Engineer: The target is a plasmid stabilization protein: MPQVIVTEDAAQGLERCRQFLAAKAPEAAKRAGQAIERQFLLLETAPDIGRPFPEMPELRELVIAFGDSGYVALYHHEPTADAVYVLAFRHQKEAGN

The starting antibody Fv, numbered sequentially along each chain, is: VH: QVQLQESGPGLVKPSETLSLTCTVSGFSIRSSSLHWVRQAPGKGLEWLGVIRYNGRALYNTPFTSRLTISVDTSKNQFSLKLSSVTAADTAVYYCARGESSHFGHWGQGTLVTVSS VL: EIVLTQSPDFQSVTPKEKVTITCRASQSANDNLHWYQQKPDQSPKLLIKHVSTLESGIPSRFSGSGSGTDFTLTINSLEAEDAATYYCQQVSEDGWTFGQGTKLEIK

Structure prediction before any mutation:
Amino acid sequence: MPQVIVTEDAAQGLERCRQFLAAKAPEAAKRAGQAIERQFLLLETAPDIGRPFPEMPELRELVIAFGDSGYVALYHHEPTADAVYVLAFRHQKEAGN
Amino acid sequence: QVQLQESGPGLVKPSETLSLTCTVSGFSIRSSSLHWVRQAPGKGLEWLGVIRYNGRALYNTPFTSRLTISVDTSKNQFSLKLSSVTAADTAVYYCARGESSHFGHWGQGTLVTVSS
Amino acid sequence: EIVLTQSPDFQSVTPKEKVTITCRASQSANDNLHWYQQKPDQSPKLLIKHVSTLESGIPSRFSGSGSGTDFTLTINSLEAEDAATYYCQQVSEDGWTFGQGTKLEIK
Repeated sequence: MPQVIVTEDAAQGLERCRQFLAAKAPEAAKRAGQAIERQFLLLETAPDIGRPFPEMPELRELVIAFGDSGYVALYHHEPTADAVYVLAFRHQKEAGN
Repeated sequence: QVQLQESGPGLVKPSETLSLTCTVSGFSIRSSSLHWVRQAPGKGLEWLGVIRYNGRALYNTPFTSRLTISVDTSKNQFSLKLSSVTAADTAVYYCARGESSHFGHWGQGTLVTVSS
Repeated sequence: EIVLTQSPDFQSVTPKEKVTITCRASQSANDNLHWYQQKPDQSPKLLIKHVSTLESGIPSRFSGSGSGTDFTLTINSLEAEDAATYYCQQVSEDGWTFGQGTKLEIK
């Protein structure tokens, strides 16, 4: 059963999102982090929950609702490595992955 | 051959803790998610929660305060504890193997009755 | 909150008829919508996974279709052993959710 592995690009996206929200609303940043962690656990359990990414259908997007918007994680499930690689992470209102 | 088998007491008194064990064989518990699902008499299926081999669990929202799922990888077992039970918790309890987002293999189910 | 609503709740059916059961999801299921059959006093049995993929060992008279929020299970020539309760199931951010079930009985 796969493990979520956050790549360098995705980690930079996560930190950017955390810093942006924490600067405006520290309590909301804590809740957003909890929501993201819950969704990563769900992703490890059911890797096919994300939508196929149109440009590269081998990849999937997981939309994580939060407040009146949310986040998008671009990921790849690699069964042979027993892993889910999160390749990019962004706020829903940011430009692409 | 994949097998899952529930075991535990069939009768539990109100306010006590319901405790069940699922013993699995024919697959690696490291390769699948392990689920509990219940069905009250004459009612539909209700997902309770899931656990992974590393002990991380996710619970259905109504049960987060009462439900604990645990795993013992050395025994190929996972278990359910549901505290403070009432008659509404009377159901057949199934353990199931998660194959990504669906349940390909189920235990036979065990009826648990909550009664004085 | 994710809800799966099946229709009908109950249907009395005649052998050899075509039977259609619907499942409506309160939000998109993508390709993670599945169907189960449950006969009395038995465990659920997976029939169809990922909308339309027939599970190994399931007769070809069963088929699934749909997209977005609307999904259908079809039995294309009902047999007596198909009398059972049928459930759809989805995984979402709230976890695993089942429809309320559709019971088929033989007339």

Analyst: All structures and binding outcomes here are predictions, not measurements.

Engineer: Rate heavy R30Y+V50H+R56H as positive, negative, or null for affinity.

Analyst: Strongly negative, by prediction. Originally, heavy R30 forms a backbone hydrogen bond with target M1, heavy V50 rests against target T45, and heavy R56 touches target L41 and forms a salt bridge with E44. Losing that charge pair may hurt, but the mutant cannot be placed reliably, and no single change can be blamed.

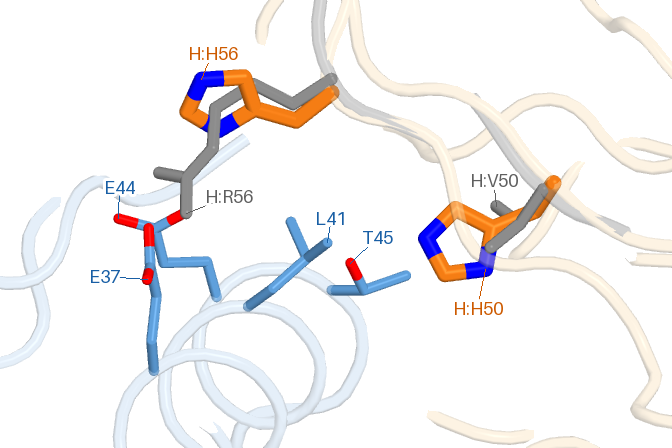
Heavy R56H and V50H are overlaid on the earlier pose near target L41, E44 and T45, with old side chains gray, new ones orange and target residues blue. Throughout, dashed lines are the polar contacts of just the one model drawn; the text follows the consensus of the predictions, so the two can differ.

Engineer: How would you describe the impact of heavy R52E+Y53W+L58Y on binding?

Analyst: A large loss is predicted. Heavy R52 touches target M1, bonds to the P2 backbone and pairs with E44. Heavy L58 meets target R38, while heavy Y53 has no steady partner. The new pose is uncertain, though glutamate could plausibly repel target E44 where arginine attracts it.

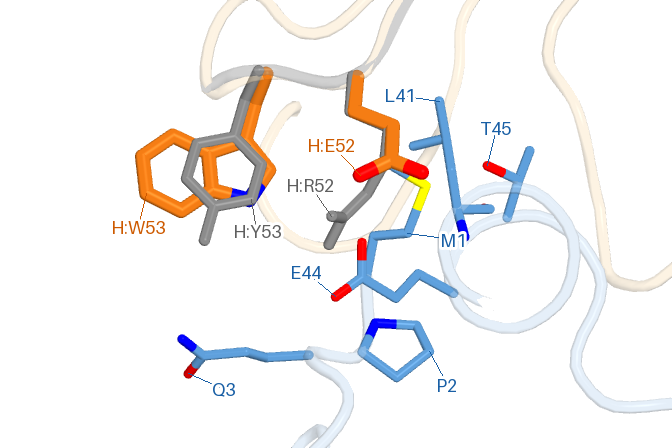
Heavy R52E and Y53W are overlaid on the earlier pose near target M1, P2 and E44.

Engineer: Would light N32A likely compromise the binder's hold on the target?

Analyst: Yes, the predicted hold weakens. Light N32 only grazes target D48 and I49, and the mutant has no dependable pose, so the contacts leave the loss unexplained.

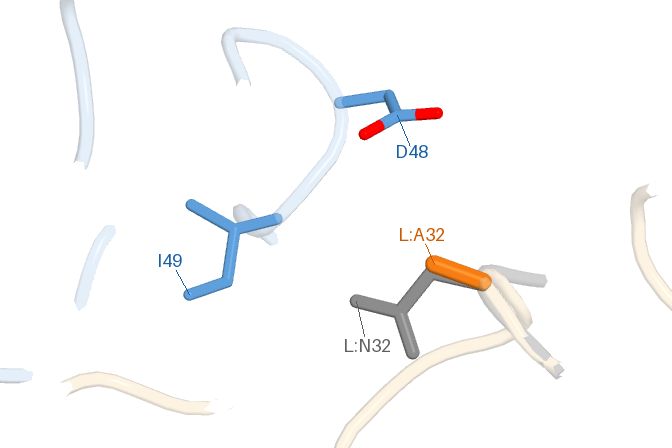
Light N32A is overlaid on the earlier pose beside target D48 and I49.

Engineer: Is light H50K positive, negative, or null for affinity?

Analyst: Positive, by prediction. In CDR-L2, histidine's hydrogen bond to target D48 becomes a salt bridge, and the heavy Y59 backbone gains a bond to target R38. Lysine's full positive charge probably suits the aspartate. This becomes the working design.

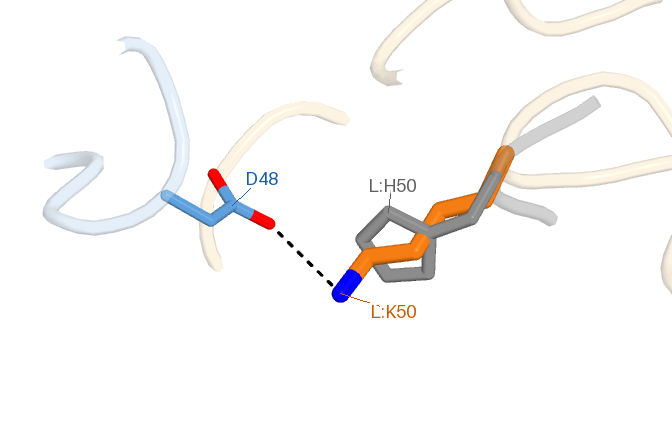
Light H50K is shown beside target D48.

Engineer: What impact does heavy S31H+A57L have on binding?

Analyst: A strongly negative one is expected. Heavy S31 just brushes target M1, as heavy A57 does target L41. Larger side chains might crowd these edges, but there is no reliable pose to confirm it.

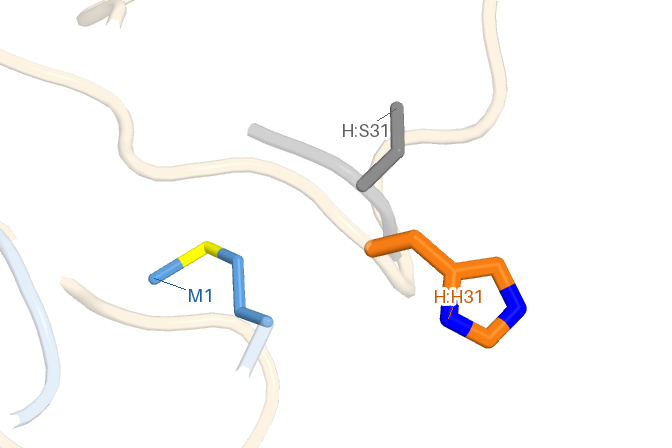
Heavy S31H is overlaid on the earlier pose beside target M1.

Engineer: Would light N32Y loosen the hold?

Analyst: Yes, severely, in the prediction. In the working design, light N32 lies against target D48 and bonds to its backbone. Tyrosine keeps both contacts and adds target A46 and I49, but light W96 loses touch with A46. The ring may be crowding its neighbor, so extra contact need not mean a better fit.

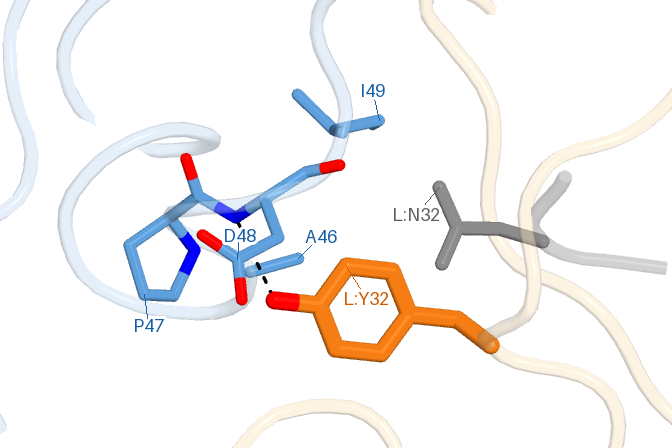
Light N32Y is shown with target A46, P47, D48 and I49.

Engineer: Rate heavy H102G + light N30D+W96F for affinity.

Analyst: Strongly negative, as modelled. Beforehand, heavy H102 has no stable target contact, light N30 bonds to the backbone of target I49, and light W96 covers target L42, T45 and A46. A smaller ring may cover that patch poorly, but the pose is unresolved and any of the changes could contribute.

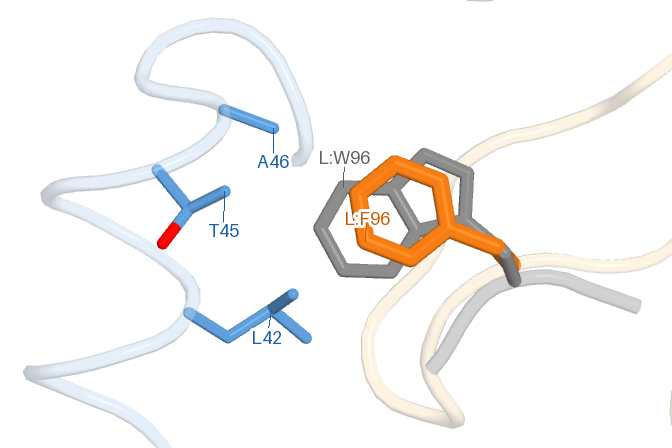
Light W96F is shown with target L42, T45 and A46.

Engineer: How would you describe the impact of heavy A57T + light K50H+E93Q?

Analyst: Negligible, by prediction, so the working design stays. Heavy 57 still only skims target L41, and light 50 returns from a salt bridge to a hydrogen bond with target D48. Light Q93 keeps the bonds to target Q39 and A65 and adds packing against A65. Gains and losses may cancel.

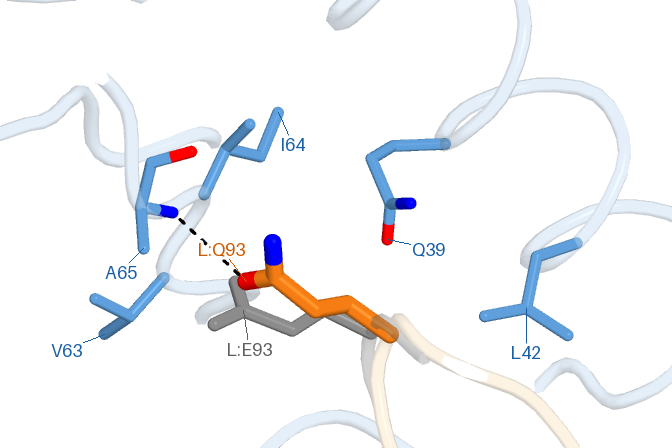
Light E93Q is shown with target Q39, L42 and A65.

Engineer: Would heavy S100G + light K50H compromise the hold?

Analyst: Yes, a weaker hold is expected. Heavy S100 hydrogen-bonds to target D48, which glycine does through its backbone, while light 50 leaves D48 for target R51. The pose shifts: heavy R52 loses its packing against target M1 and E44 and its bond to P2, meeting T45 and D82 instead. Glycine's flexibility in CDR-H3 may contribute, though its effect is not isolated.

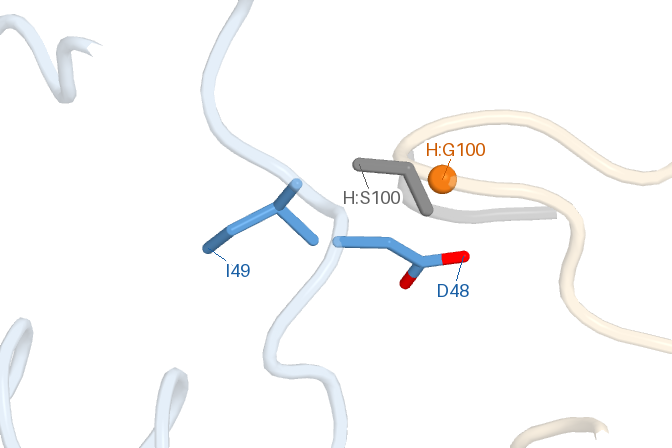
Heavy S100G is shown near target D48 and I49, with the old binder overlaid on the new pose.

Engineer: Rate light S28F as positive, negative, or null.

Analyst: Null for predicted affinity, and it is not kept. Neither side chain steadily touches the target, which probably explains the indifference.

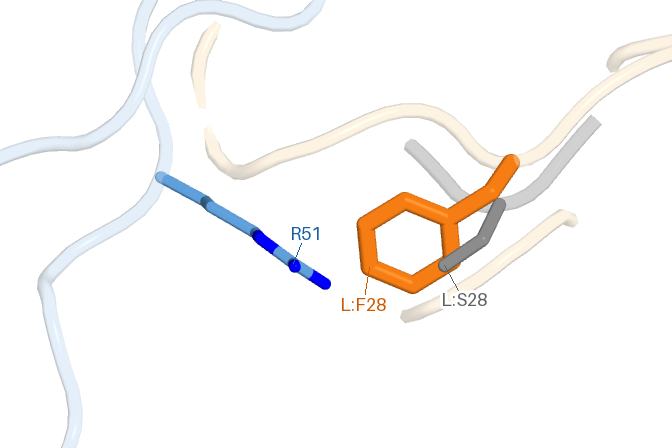
Light S28F is shown with target R51.

Engineer: How does heavy L58W affect binding?

Analyst: Negligibly, as modelled, so leucine stays. It lies against target R38, L41 and L42, whereas tryptophan misses L41. Other contacts rearrange, perhaps evenly: heavy S100 loses its bond to target D48, for example, while light N32 gains one.

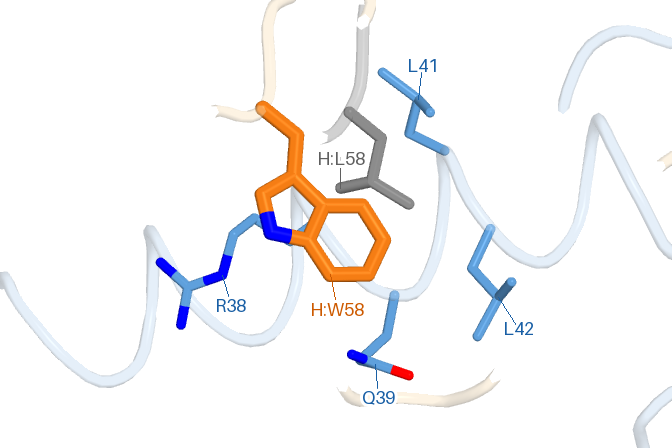
Heavy L58W is shown with target R38, L41 and L42.

Engineer: Would light N30L weaken the hold?

Analyst: Unlikely; the predicted hold stays about the same, and asparagine remains. Leucine trades a hydrogen bond to the target I49 backbone for packing against target R51. Light V91 gains contact with target A46, while bonds to target R38 and A65 disappear.

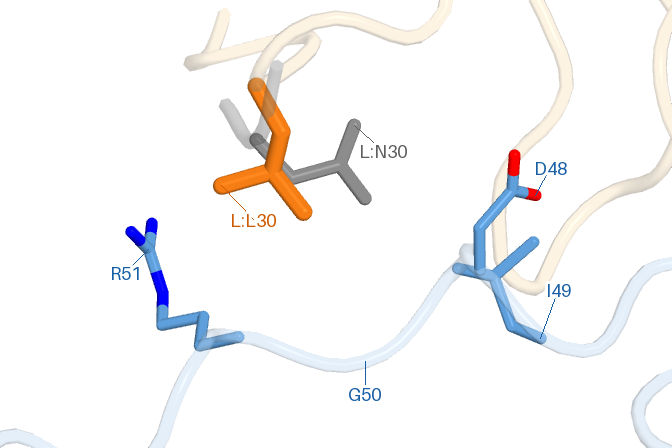
Light N30L is shown with target I49, G50 and R51.

Engineer: Rate light N32A+E93Q for affinity.

Analyst: Positive, by prediction, and both join the working design. Light A32 gives up the bond to the target D48 backbone, and heavy R56 loses its salt bridge with target E44. Light Q93, however, keeps its hydrogen bonds and settles against target Q39 and A65, which may prefer a neutral amide. Yet N32A alone hurts the starting design, and E93Q appears earlier in a neutral mutant, so neither earns sole credit.

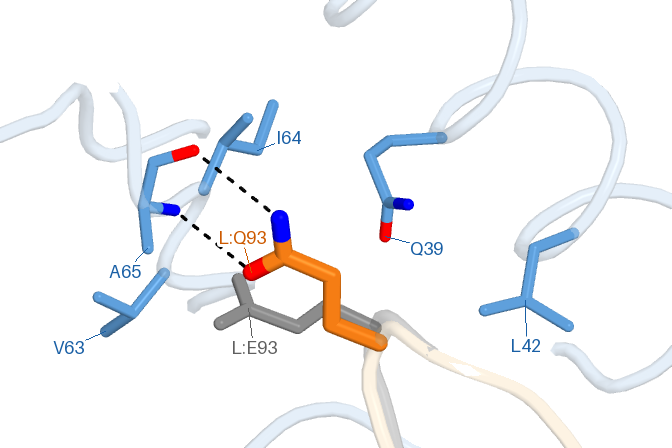
Light E93Q is shown with target Q39, I64 and A65.

Engineer: How would you describe the impact of heavy S100E+G104L + light K50H?

Analyst: Positive for predicted binding, and all three carry forward. Heavy E100 trades serine's hydrogen bond for packing against target P47 and D48, despite the like charge on D48. Heavy 104 has no steady contact either way. Light K50 hardly reaches target D48 by now, and histidine restores a hydrogen bond. Heavy S101 gains a backbone bond to target D48, heavy R56 pairs with target E44 again, and light V91 meets target L42. Together these may outweigh the repulsion.

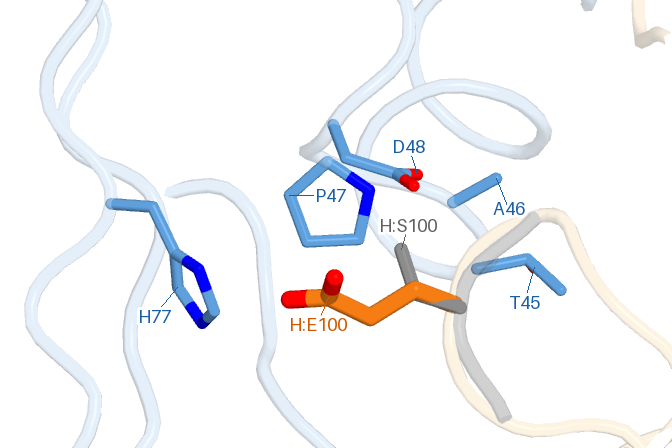
Heavy S100E is shown with target P47, D48 and H77.

Engineer: Would heavy S101R + light V91L compromise the hold?

Analyst: Yes, a much weaker hold is predicted. Heavy S101 bonds to target D48 through both backbone and side chain. Arginine offers a salt bridge, but heavy E100 comes away from target P47 and D48, and light N30 loses its bond to target I49. Light 91 touches target L42 and I49 either way. Added bulk at either position may disturb the fit.

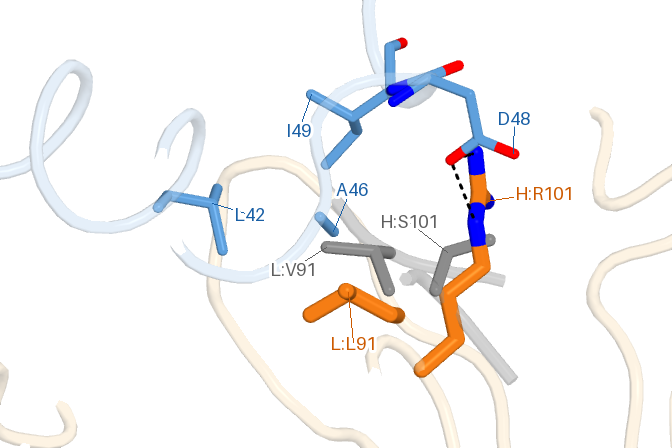
Heavy S101R and light V91L are shown with target L42, D48 and I49.

Engineer: Rate heavy S101E as positive, negative, or null.

Analyst: Strongly negative for computed affinity. Glutamate replaces serine's bonds with one to the target D48 backbone and presses against A46 and D48, bringing like charges together. Heavy E100 loses its packing on target D48, and light H50 its bond there. Since mutants with either charge fare badly, size may matter most here.

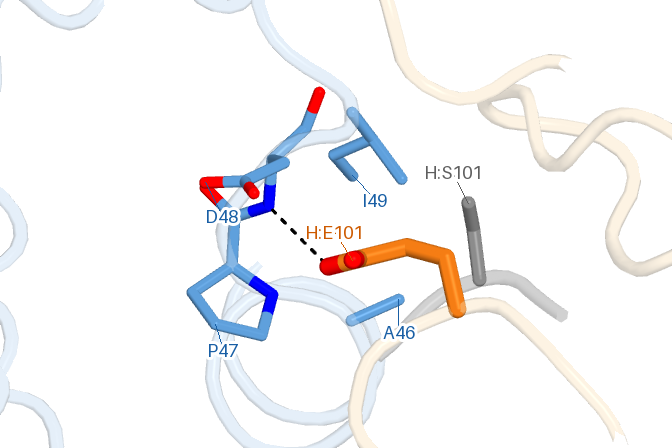
Heavy S101E is shown with target A46, D48 and I49.

Engineer: Which design is best overall?

Analyst: The one with heavy S100E+G104L + light N32A+E93Q, and light 50 back at histidine. It is predicted to bind far better than the start, with a confidently modelled interface: VH: QVQLQESGPGLVKPSETLSLTCTVSGFSIRSSSLHWVRQAPGKGLEWLGVIRYNGRALYNTPFTSRLTISVDTSKNQFSLKLSSVTAADTAVYYCARGEESHFLHWGQGTLVTVSS VL: EIVLTQSPDFQSVTPKEKVTITCRASQSANDALHWYQQKPDQSPKLLIKHVSTLESGIPSRFSGSGSGTDFTLTINSLEAEDAATYYCQQVSQDGWTFGQGTKLEIK

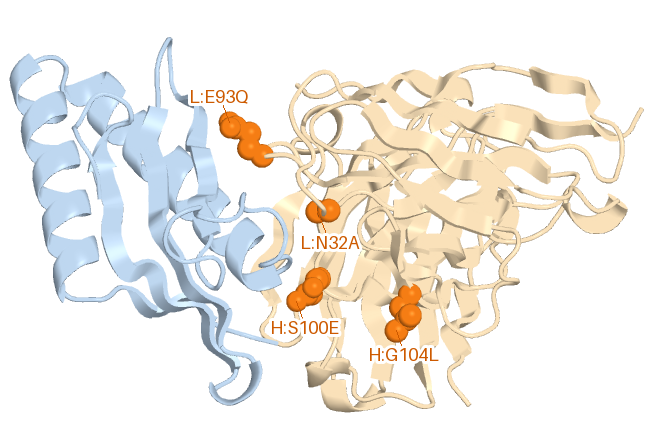
The final complex shows the target pale blue, the binder pale orange and side chains differing from the start as orange spheres.

Engineer: What does this target want from a binder?

Analyst: The predictions favor hydrogen-bond donors around target D48: a small serine at heavy 101 and histidine at light 50, with heavy E100 packed alongside. Lysine at light 50 helps the starting design, but its value seems to depend on its neighbors.

They also favor arginines at heavy 52 and 56 for target E44, and light D31 for target R60. Hydrophobic heavy L58, light V91 and light W96 cover the patch around target L42. Amides at light 30 and 93 meet the backbone of target I49 and A65, respectively, with light Q93 favored alongside a small light A32. Several of these preferences rest on contacts or combined changes only.

The predictions argue against long charged side chains at heavy 101, a bulky ring at light 32 and, less certainly, removing the positive charges facing target E44. A new contact appears to be worth little if it displaces those around it.